Biochemist: How does a small protein grip a surface crowded with carboxylates, all well hydrated and much alike? That is the problem posed by this DUF4259 domain-containing protein from Chitinophagaceae.

The target sequence is: MGTWGYNYFENDAAFDYMDDIEETDDPVDMIEDIFDEATGSESLDADTGSAAIVAAAYVDRQLNGTRYSEAGDEELLPIDSFFDRNPDVDLAPYRAPAVAALRNVLGEASELRAEWSEKERDFAAWQATIEALIGRLDNAQSPLRSV

The starting 94-residue minibinder is: HRKLTPSEARLKAAKRQALRAARALKRSGDVTVTIHFTRKALVTVSVAGKNFTPEAKARIREALVVHERFEPRSEAEREFKENLLVVFREVVAQ

The two are predicted to dock like this:
Amino acid sequence: MGTWGYNYFENDAAFDYMDDIEETDDPVDMIEDIFDEATGSESLDADTGSAAIVAAAYVDRQLNGTRYSEAGDEELLPIDSFFDRNPDVDLAPYRAPAVAALRNVLGEASELRAEWSEKERDFAAWQATIEALIGRLDNAQSPLRSV
Amino acid sequence: HRKLTPSEARLKAAKRQALRAARALKRSGDVTVTIHFTRKALVTVSVAGKNFTPEAKARIREALVVHERFEPRSEAEREFKENLLVVFREVVAQ
């Protein structure tokens, strides 16, 4: 499975899950299911961890307007246009489940964390990326609250 | 969340492989291959750039082998295969 960076969408598993969200008739159910899996399992496999990060990014996109693609290149990261194209999808109820899932991704039962912990410099950067997403979901507002 | 039929699973796997190939090409900076799926399973494929490296051609050639062997059993699968093969054969032929 290809990985080329530590950011939310810099791996094949993340893009695969984003493609699944685009294709499904019920993205709310799919996203709920991944959060349930990420918090309900004694062991969190790496692909589930990657998918949970993406699902949480969808919650963050809707609640905070966070932009995930480069300017002018939304075709490659459809998350940024998703709610304009799907105005009836509401992920607000999944804010707390998203945070819980992300904390488990950072936790000791996470295979994704274990894999990143072997990569000297990138481990801290990866953790910081996930913690920034948690922070946006917890605060939804001004960055001053996250200082 | 419904389980996929065997036919739906085959189409999903083929789409995933094509999307991964297109993304690998873009990451390498060789070309931009854009593949767009709708919820109606309509496929739009386009290519930007005309100077394809041997490495880009090799990746697309691998995808071609998989997709040429794919035997469609629905109109959606035929449309997917036809659209994808036209584009990927053009890239390889350059």

Structural biologist: Every structure and outcome here is computed; none is measured. The binder's first helix lies against the target, with Lys12, Lys15, Arg16, Arg20 and Arg23 forming salt bridges and Arg27 resting on target Trp4. Each design is compared with the parent, the best so far.

Biochemist: Does Arg16His give the binder better affinity?

Structural biologist: No, predicted affinity is about equal. The arginine forms salt bridges with target Asp16 and Asp20. Histidine stays against Asp16 and hydrogen-bonds to its backbone and to Asp20, apparently an even trade. The parent stays.

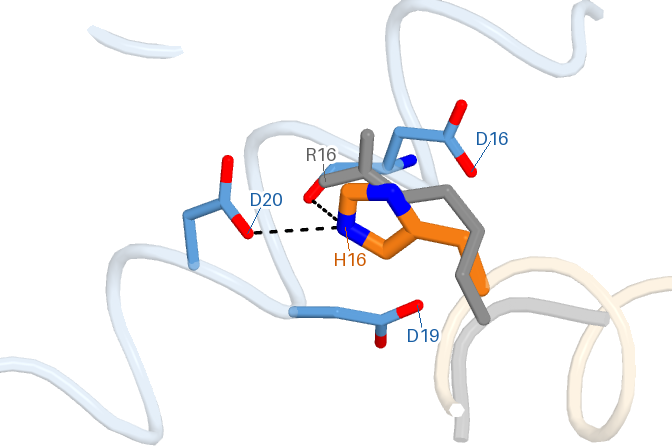
Arg16His beside target Asp16, Asp19 and Asp20, with the old side chain gray, the new one orange and target residues blue. Each close-up shows one of several predicted models, with close polar atoms joined by dashes; only those that persist from model to model count as bonds in the text.

Biochemist: Does Arg23Val strengthen binding?

Structural biologist: No, predicted binding gets far weaker. This first-helix arginine lies against target Phe15 and pairs with Asp19. Valine has neither the reach nor the charge, which may be why no reliable binding arrangement emerges.

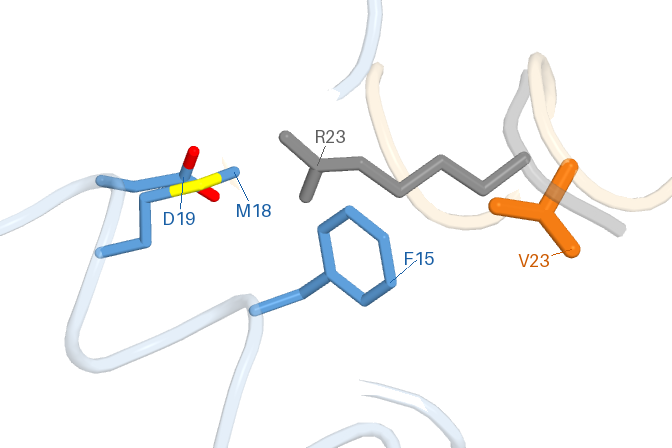
Arg23Val overlaid on the parent's pose, near target Phe15, Met18 and Asp19.

Biochemist: True or false: Phe37Lys makes it a weaker binder.

Structural biologist: False, it is predicted to become far stronger. On the binder's first strand, phenylalanine has no lasting target contact, whereas lysine forms a salt bridge with target Asp19. The binder also shifts: Arg59, on its second helix, pairs with target Asp12, while His1 loses a backbone hydrogen bond to target Asp29 and Leu19 eases off Asp19. The new charge pairs probably outweigh those losses. This becomes the parent.

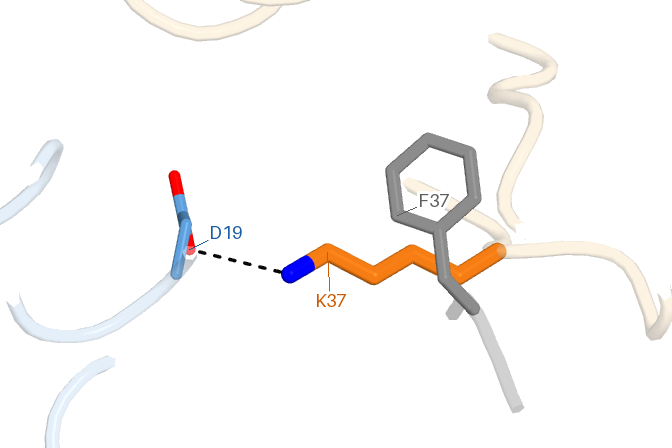
Phe37Lys beside target Asp19.

Biochemist: Is Arg27Phe + Ala41Gln + Arg59Lys bad news for binding?

Structural biologist: Yes, very bad news in the prediction, which finds no convincing complex. In the parent, Arg27 rests on target Trp4, second-strand Ala41 grazes target Glu23, and Arg59 pairs with target Asp12. No single mutation can be blamed.

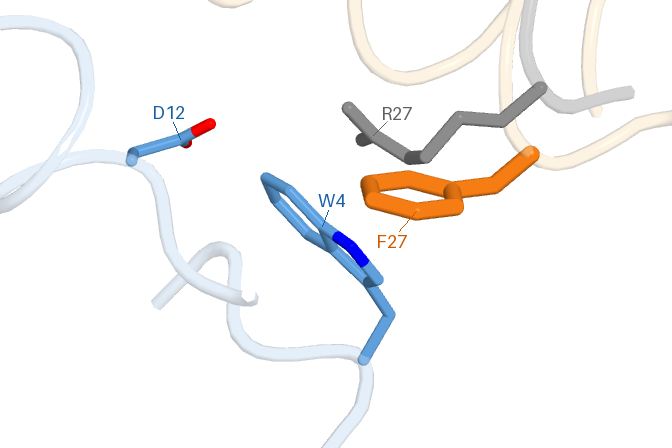
Arg27Phe overlaid on the parent's pose, near target Trp4 and Asp12.

Biochemist: How does Arg16Lys + Arg27Tyr + Arg59Lys affect recognition of the target?

Structural biologist: Predicted recognition suffers badly, and the binder's placement is uncertain. The replaced arginines meet target Asp16, Asp20, Trp4 and Asp12. Lysine keeps the charge but lacks arginine's flat, multiply hydrogen-bonding tip; that could matter, as could the tyrosine.

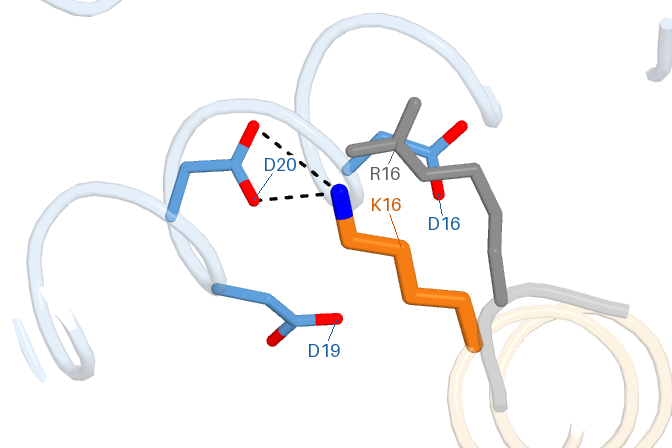
Arg16Lys near target Asp16, Asp19 and Asp20.

Biochemist: Does Arg16Lys + Arg23Tyr + Arg27Tyr improve affinity?

Structural biologist: No, expected affinity is far poorer, with no dependable pose. In this parent Arg23 bridges to target Glu75 as well as Asp19. Tyrosines might suit the target's Phe15 and Trp4, but they remove two positive charges facing an acidic surface.

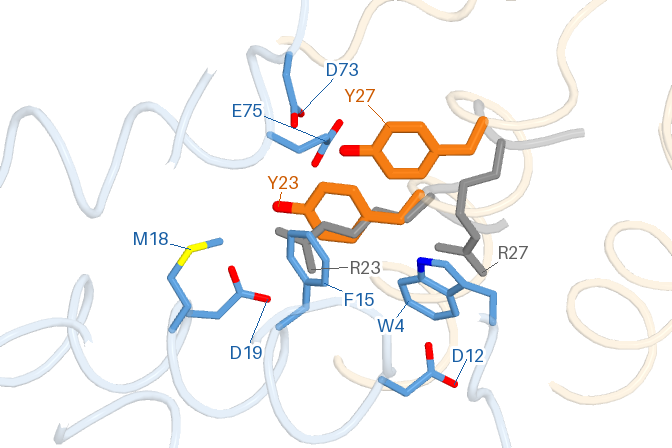
Arg23Tyr and Arg27Tyr overlaid on the parent's pose, near target Trp4, Phe15, Asp19 and Glu75.

Biochemist: Does Arg59His strengthen binding?

Structural biologist: No, modelled binding gets much weaker. The salt bridge to target Asp12 goes, and histidine makes no consistent contact in its place. The binder shifts, and its Lys37 loses target Asp19 too. Position 59 seems to need a side chain that reaches the target.

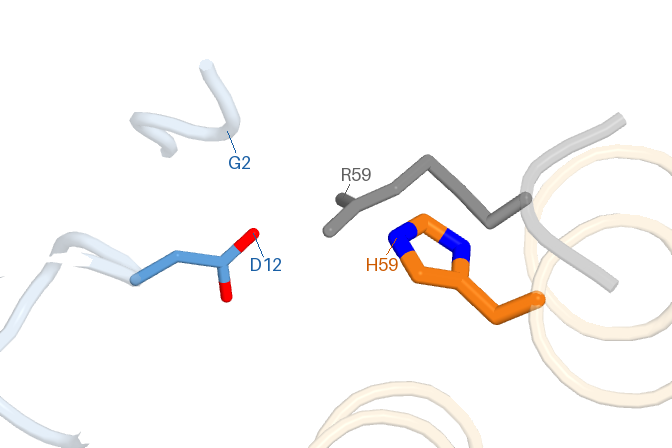
Arg59His near target Gly2 and Asp12.

Biochemist: True or false: Arg16Lys + Arg23Gln + Lys37Val weakens the binder.

Structural biologist: True, it is predicted to be far weaker, with no credible complex. Both of target Asp19's salt-bridge partners, Arg23 and Lys37, become neutral. That is a plausible cause, though the arginine pairing with target Asp16 and Asp20 changes too.

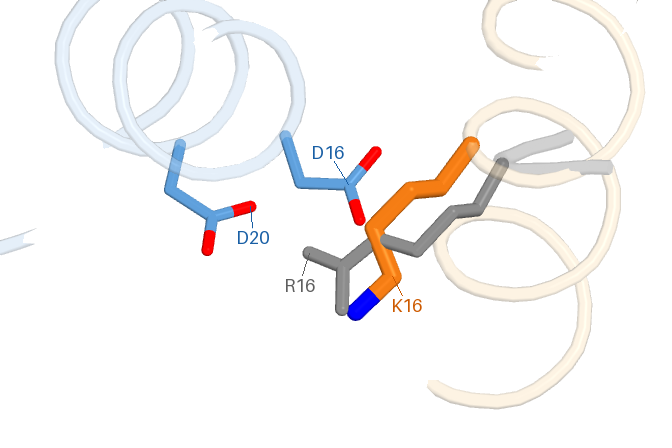
Arg16Lys overlaid on the parent's pose, near target Asp16 and Asp20.

Biochemist: Is Arg23Tyr alone bad news?

Structural biologist: Yes, the predicted loss is large. The binder adopts a different pose, with tyrosine against target Trp4, Glu10, Phe15, Leu76 and Leu77. That packing apparently cannot make up for the salt bridges to Asp19 and Glu75.

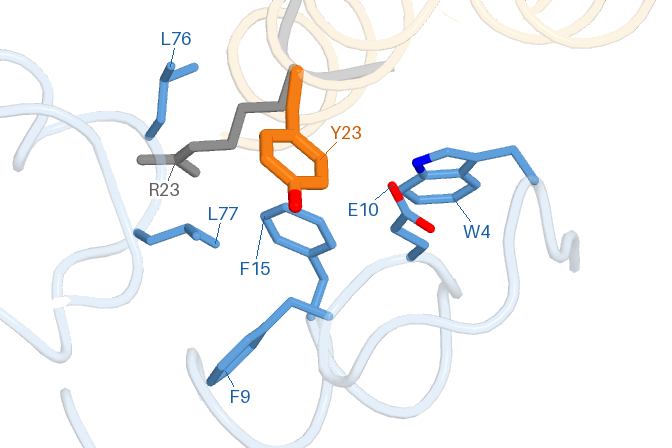
Arg23Tyr with the parent overlaid on the new pose, near target Trp4, Glu10, Phe15, Leu76 and Leu77.

Biochemist: What does Leu19Glu do to recognition?

Structural biologist: It suffers greatly in the model. The first-helix leucine only brushes target Asp19, and glutamate finds no stable partner. Binder Arg23 leaves Asp19 for target Asp12 and Asp16, while Lys15 and Arg59 lose their salt bridges. An acid among acids probably upsets the surrounding pairings.

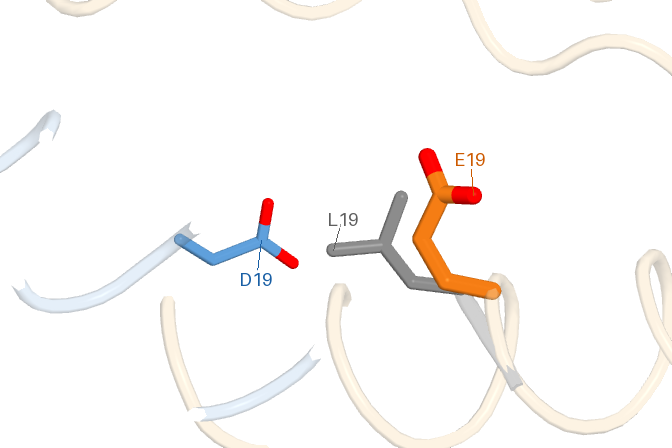
Leu19Glu beside target Asp19.

Biochemist: Does His1Met + Lys15Arg + Arg59Lys give better affinity?

Structural biologist: No, predicted affinity is poorer. In the binder's opening loop, histidine skims target Thr24, Asp29 and Met30, while methionine settles against Met30. Arg15 keeps the bridge to target Glu23 and adds packing, Lys59 keeps the bridge to Asp12, and binder Lys40 gains a hydrogen bond to Glu23's backbone. These contacts don't explain the decline.

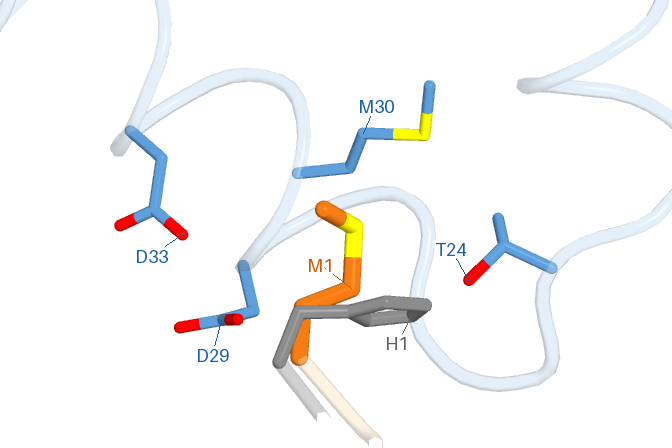
His1Met near target Thr24, Asp29, Met30 and Asp33.

Biochemist: Does His1Phe + Lys15Arg + Arg23Asn strengthen binding?

Structural biologist: No, computed binding is far weaker, and no trustworthy pose appears. Asparagine is too short and uncharged to reproduce Arg23's bridges to target Asp19 and Glu75. That fits the other replacements there, but the mutations facing target Met30 and Glu23 may contribute.

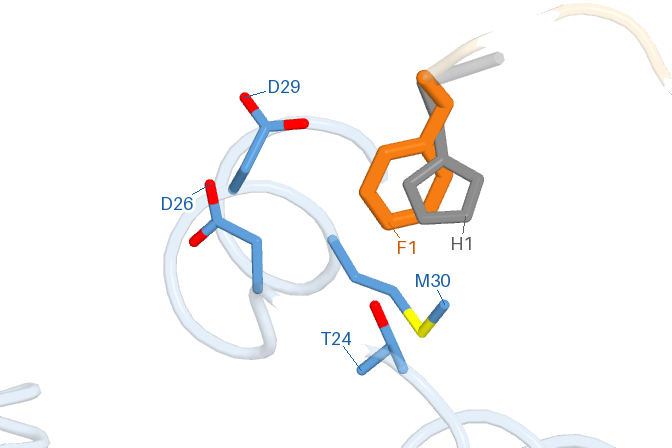
His1Phe overlaid on the parent's pose, near target Thr24, Asp26, Asp29 and Met30.

Biochemist: True or false: Lys12Glu makes it a weaker binder.

Structural biologist: True, far weaker by prediction. The first-helix lysine pairs with target Asp20. Glutamate gives up that salt bridge and sits close to target Glu23, so attraction presumably turns into repulsion.

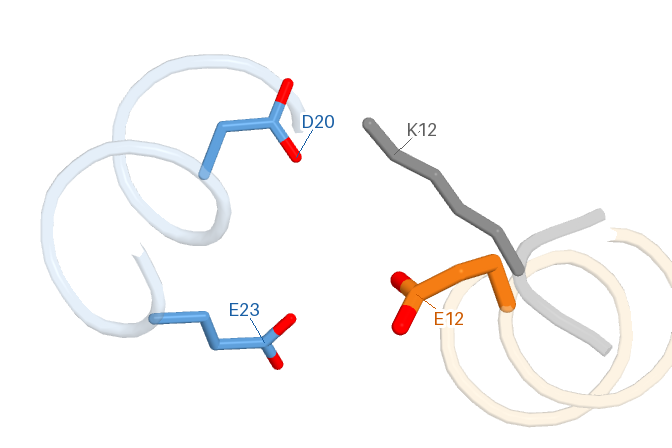
Lys12Glu near target Asp20 and Glu23.

Biochemist: Is Arg23Lys + Ala41Arg + Arg59Gln bad news?

Structural biologist: Yes, predicted binding falls sharply, leaving no well-defined complex. Position 23 stays positive, position 41 gains a charge near target Glu23, and position 59 loses the one that pairs with target Asp12. Net charge is unchanged, which suggests that placement and shape matter too.

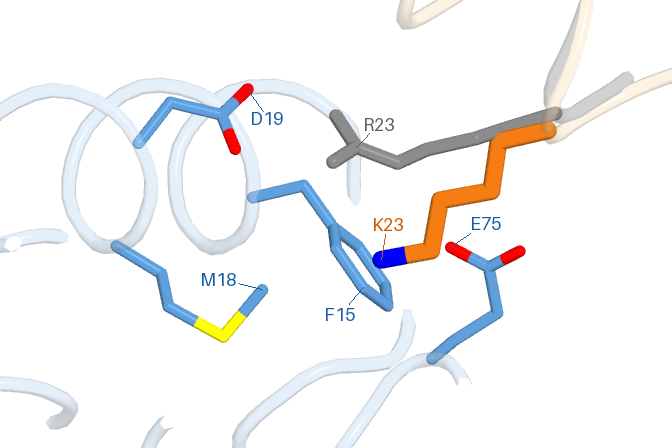
Arg23Lys overlaid on the parent's pose, near target Phe15, Met18, Asp19 and Glu75.

Biochemist: How does Thr38Asp + Arg59Tyr + His67Leu affect recognition?

Structural biologist: Predicted recognition improves. Tyrosine exchanges the salt bridge with target Asp12 for a hydrogen bond, packs against Asp12 and Met1, and hydrogen-bonds to the backbone of target Gly2. Positions 38, on the first strand, and 67, on the second helix, have no persistent target contact before or after. Tyrosine is an appealing explanation, but it is never tried alone. All three mutations pass into the new parent.

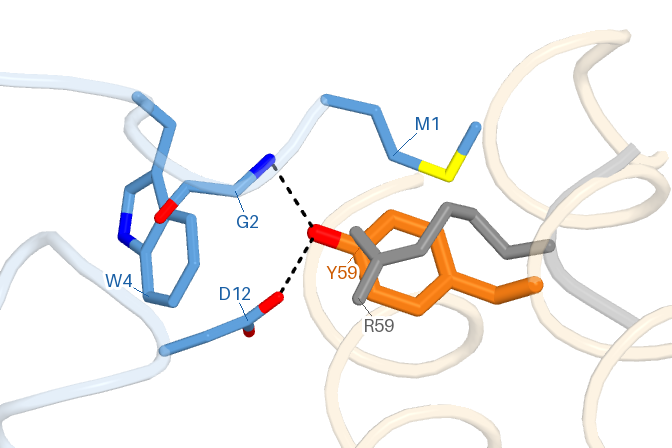
Arg59Tyr near target Met1, Gly2, Trp4 and Asp12.

Biochemist: Does Arg16His give this parent better affinity?

Structural biologist: Yes, predicted affinity is better, and the mutation is kept. As before, histidine replaces the salt bridges with hydrogen bonds to target Asp20 and the backbone of Asp16, still packing against Asp16. Binder Lys12 now also packs against Asp20, while Tyr59 loses its bond to Gly2. The same mutation is neutral in the starting design, so its value seems to depend on the rest of the interface.

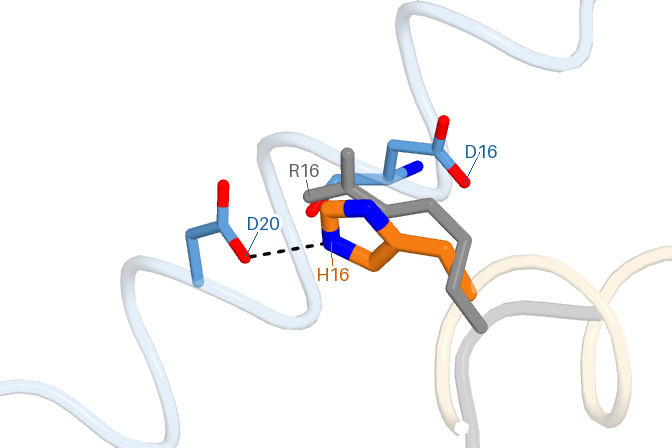
Arg16His beside target Asp16 and Asp20.

Biochemist: Which design is best overall?

Structural biologist: That one, carrying Arg16His + Phe37Lys + Thr38Asp + Arg59Tyr + His67Leu. It is predicted to bind far better than the start, with a confidently modelled interface.

Its sequence is: HRKLTPSEARLKAAKHQALRAARALKRSGDVTVTIHKDRKALVTVSVAGKNFTPEAKAYIREALVVLERFEPRSEAEREFKENLLVVFREVVAQ

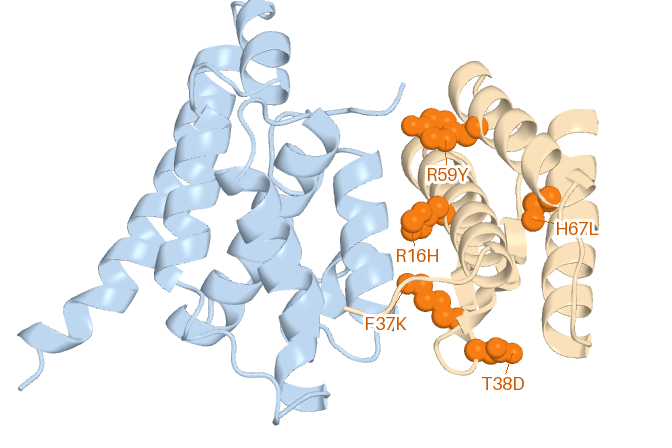
The whole final complex, with the target pale blue, the binder pale orange and side chains that differ from the start as orange spheres.

Biochemist: So what does this target want from a binder?

Structural biologist: The predictions favor well-placed positive side chains. Binder Lys12 meets target Asp20, Lys15 meets Glu23, Arg20 meets Asp16, Lys26 meets Glu74 and Glu75, and Lys37 meets Asp19. They especially favor arginine at 23, lying on target Phe15 while bridging Asp19 and Glu75; every design replacing it fares far worse. Arg27 covers target Trp4, though it is only ever replaced alongside other mutations.

Not every acid needs a salt bridge. The predictions favor a hydrogen-bonding histidine at binder position 16 in the final setting, and at 59 a side chain that reaches target Asp12, with tyrosine in the best design. They argue against glutamate at 12 or 19, histidine at 59, and trading Arg23's charge pairs for hydrophobic packing.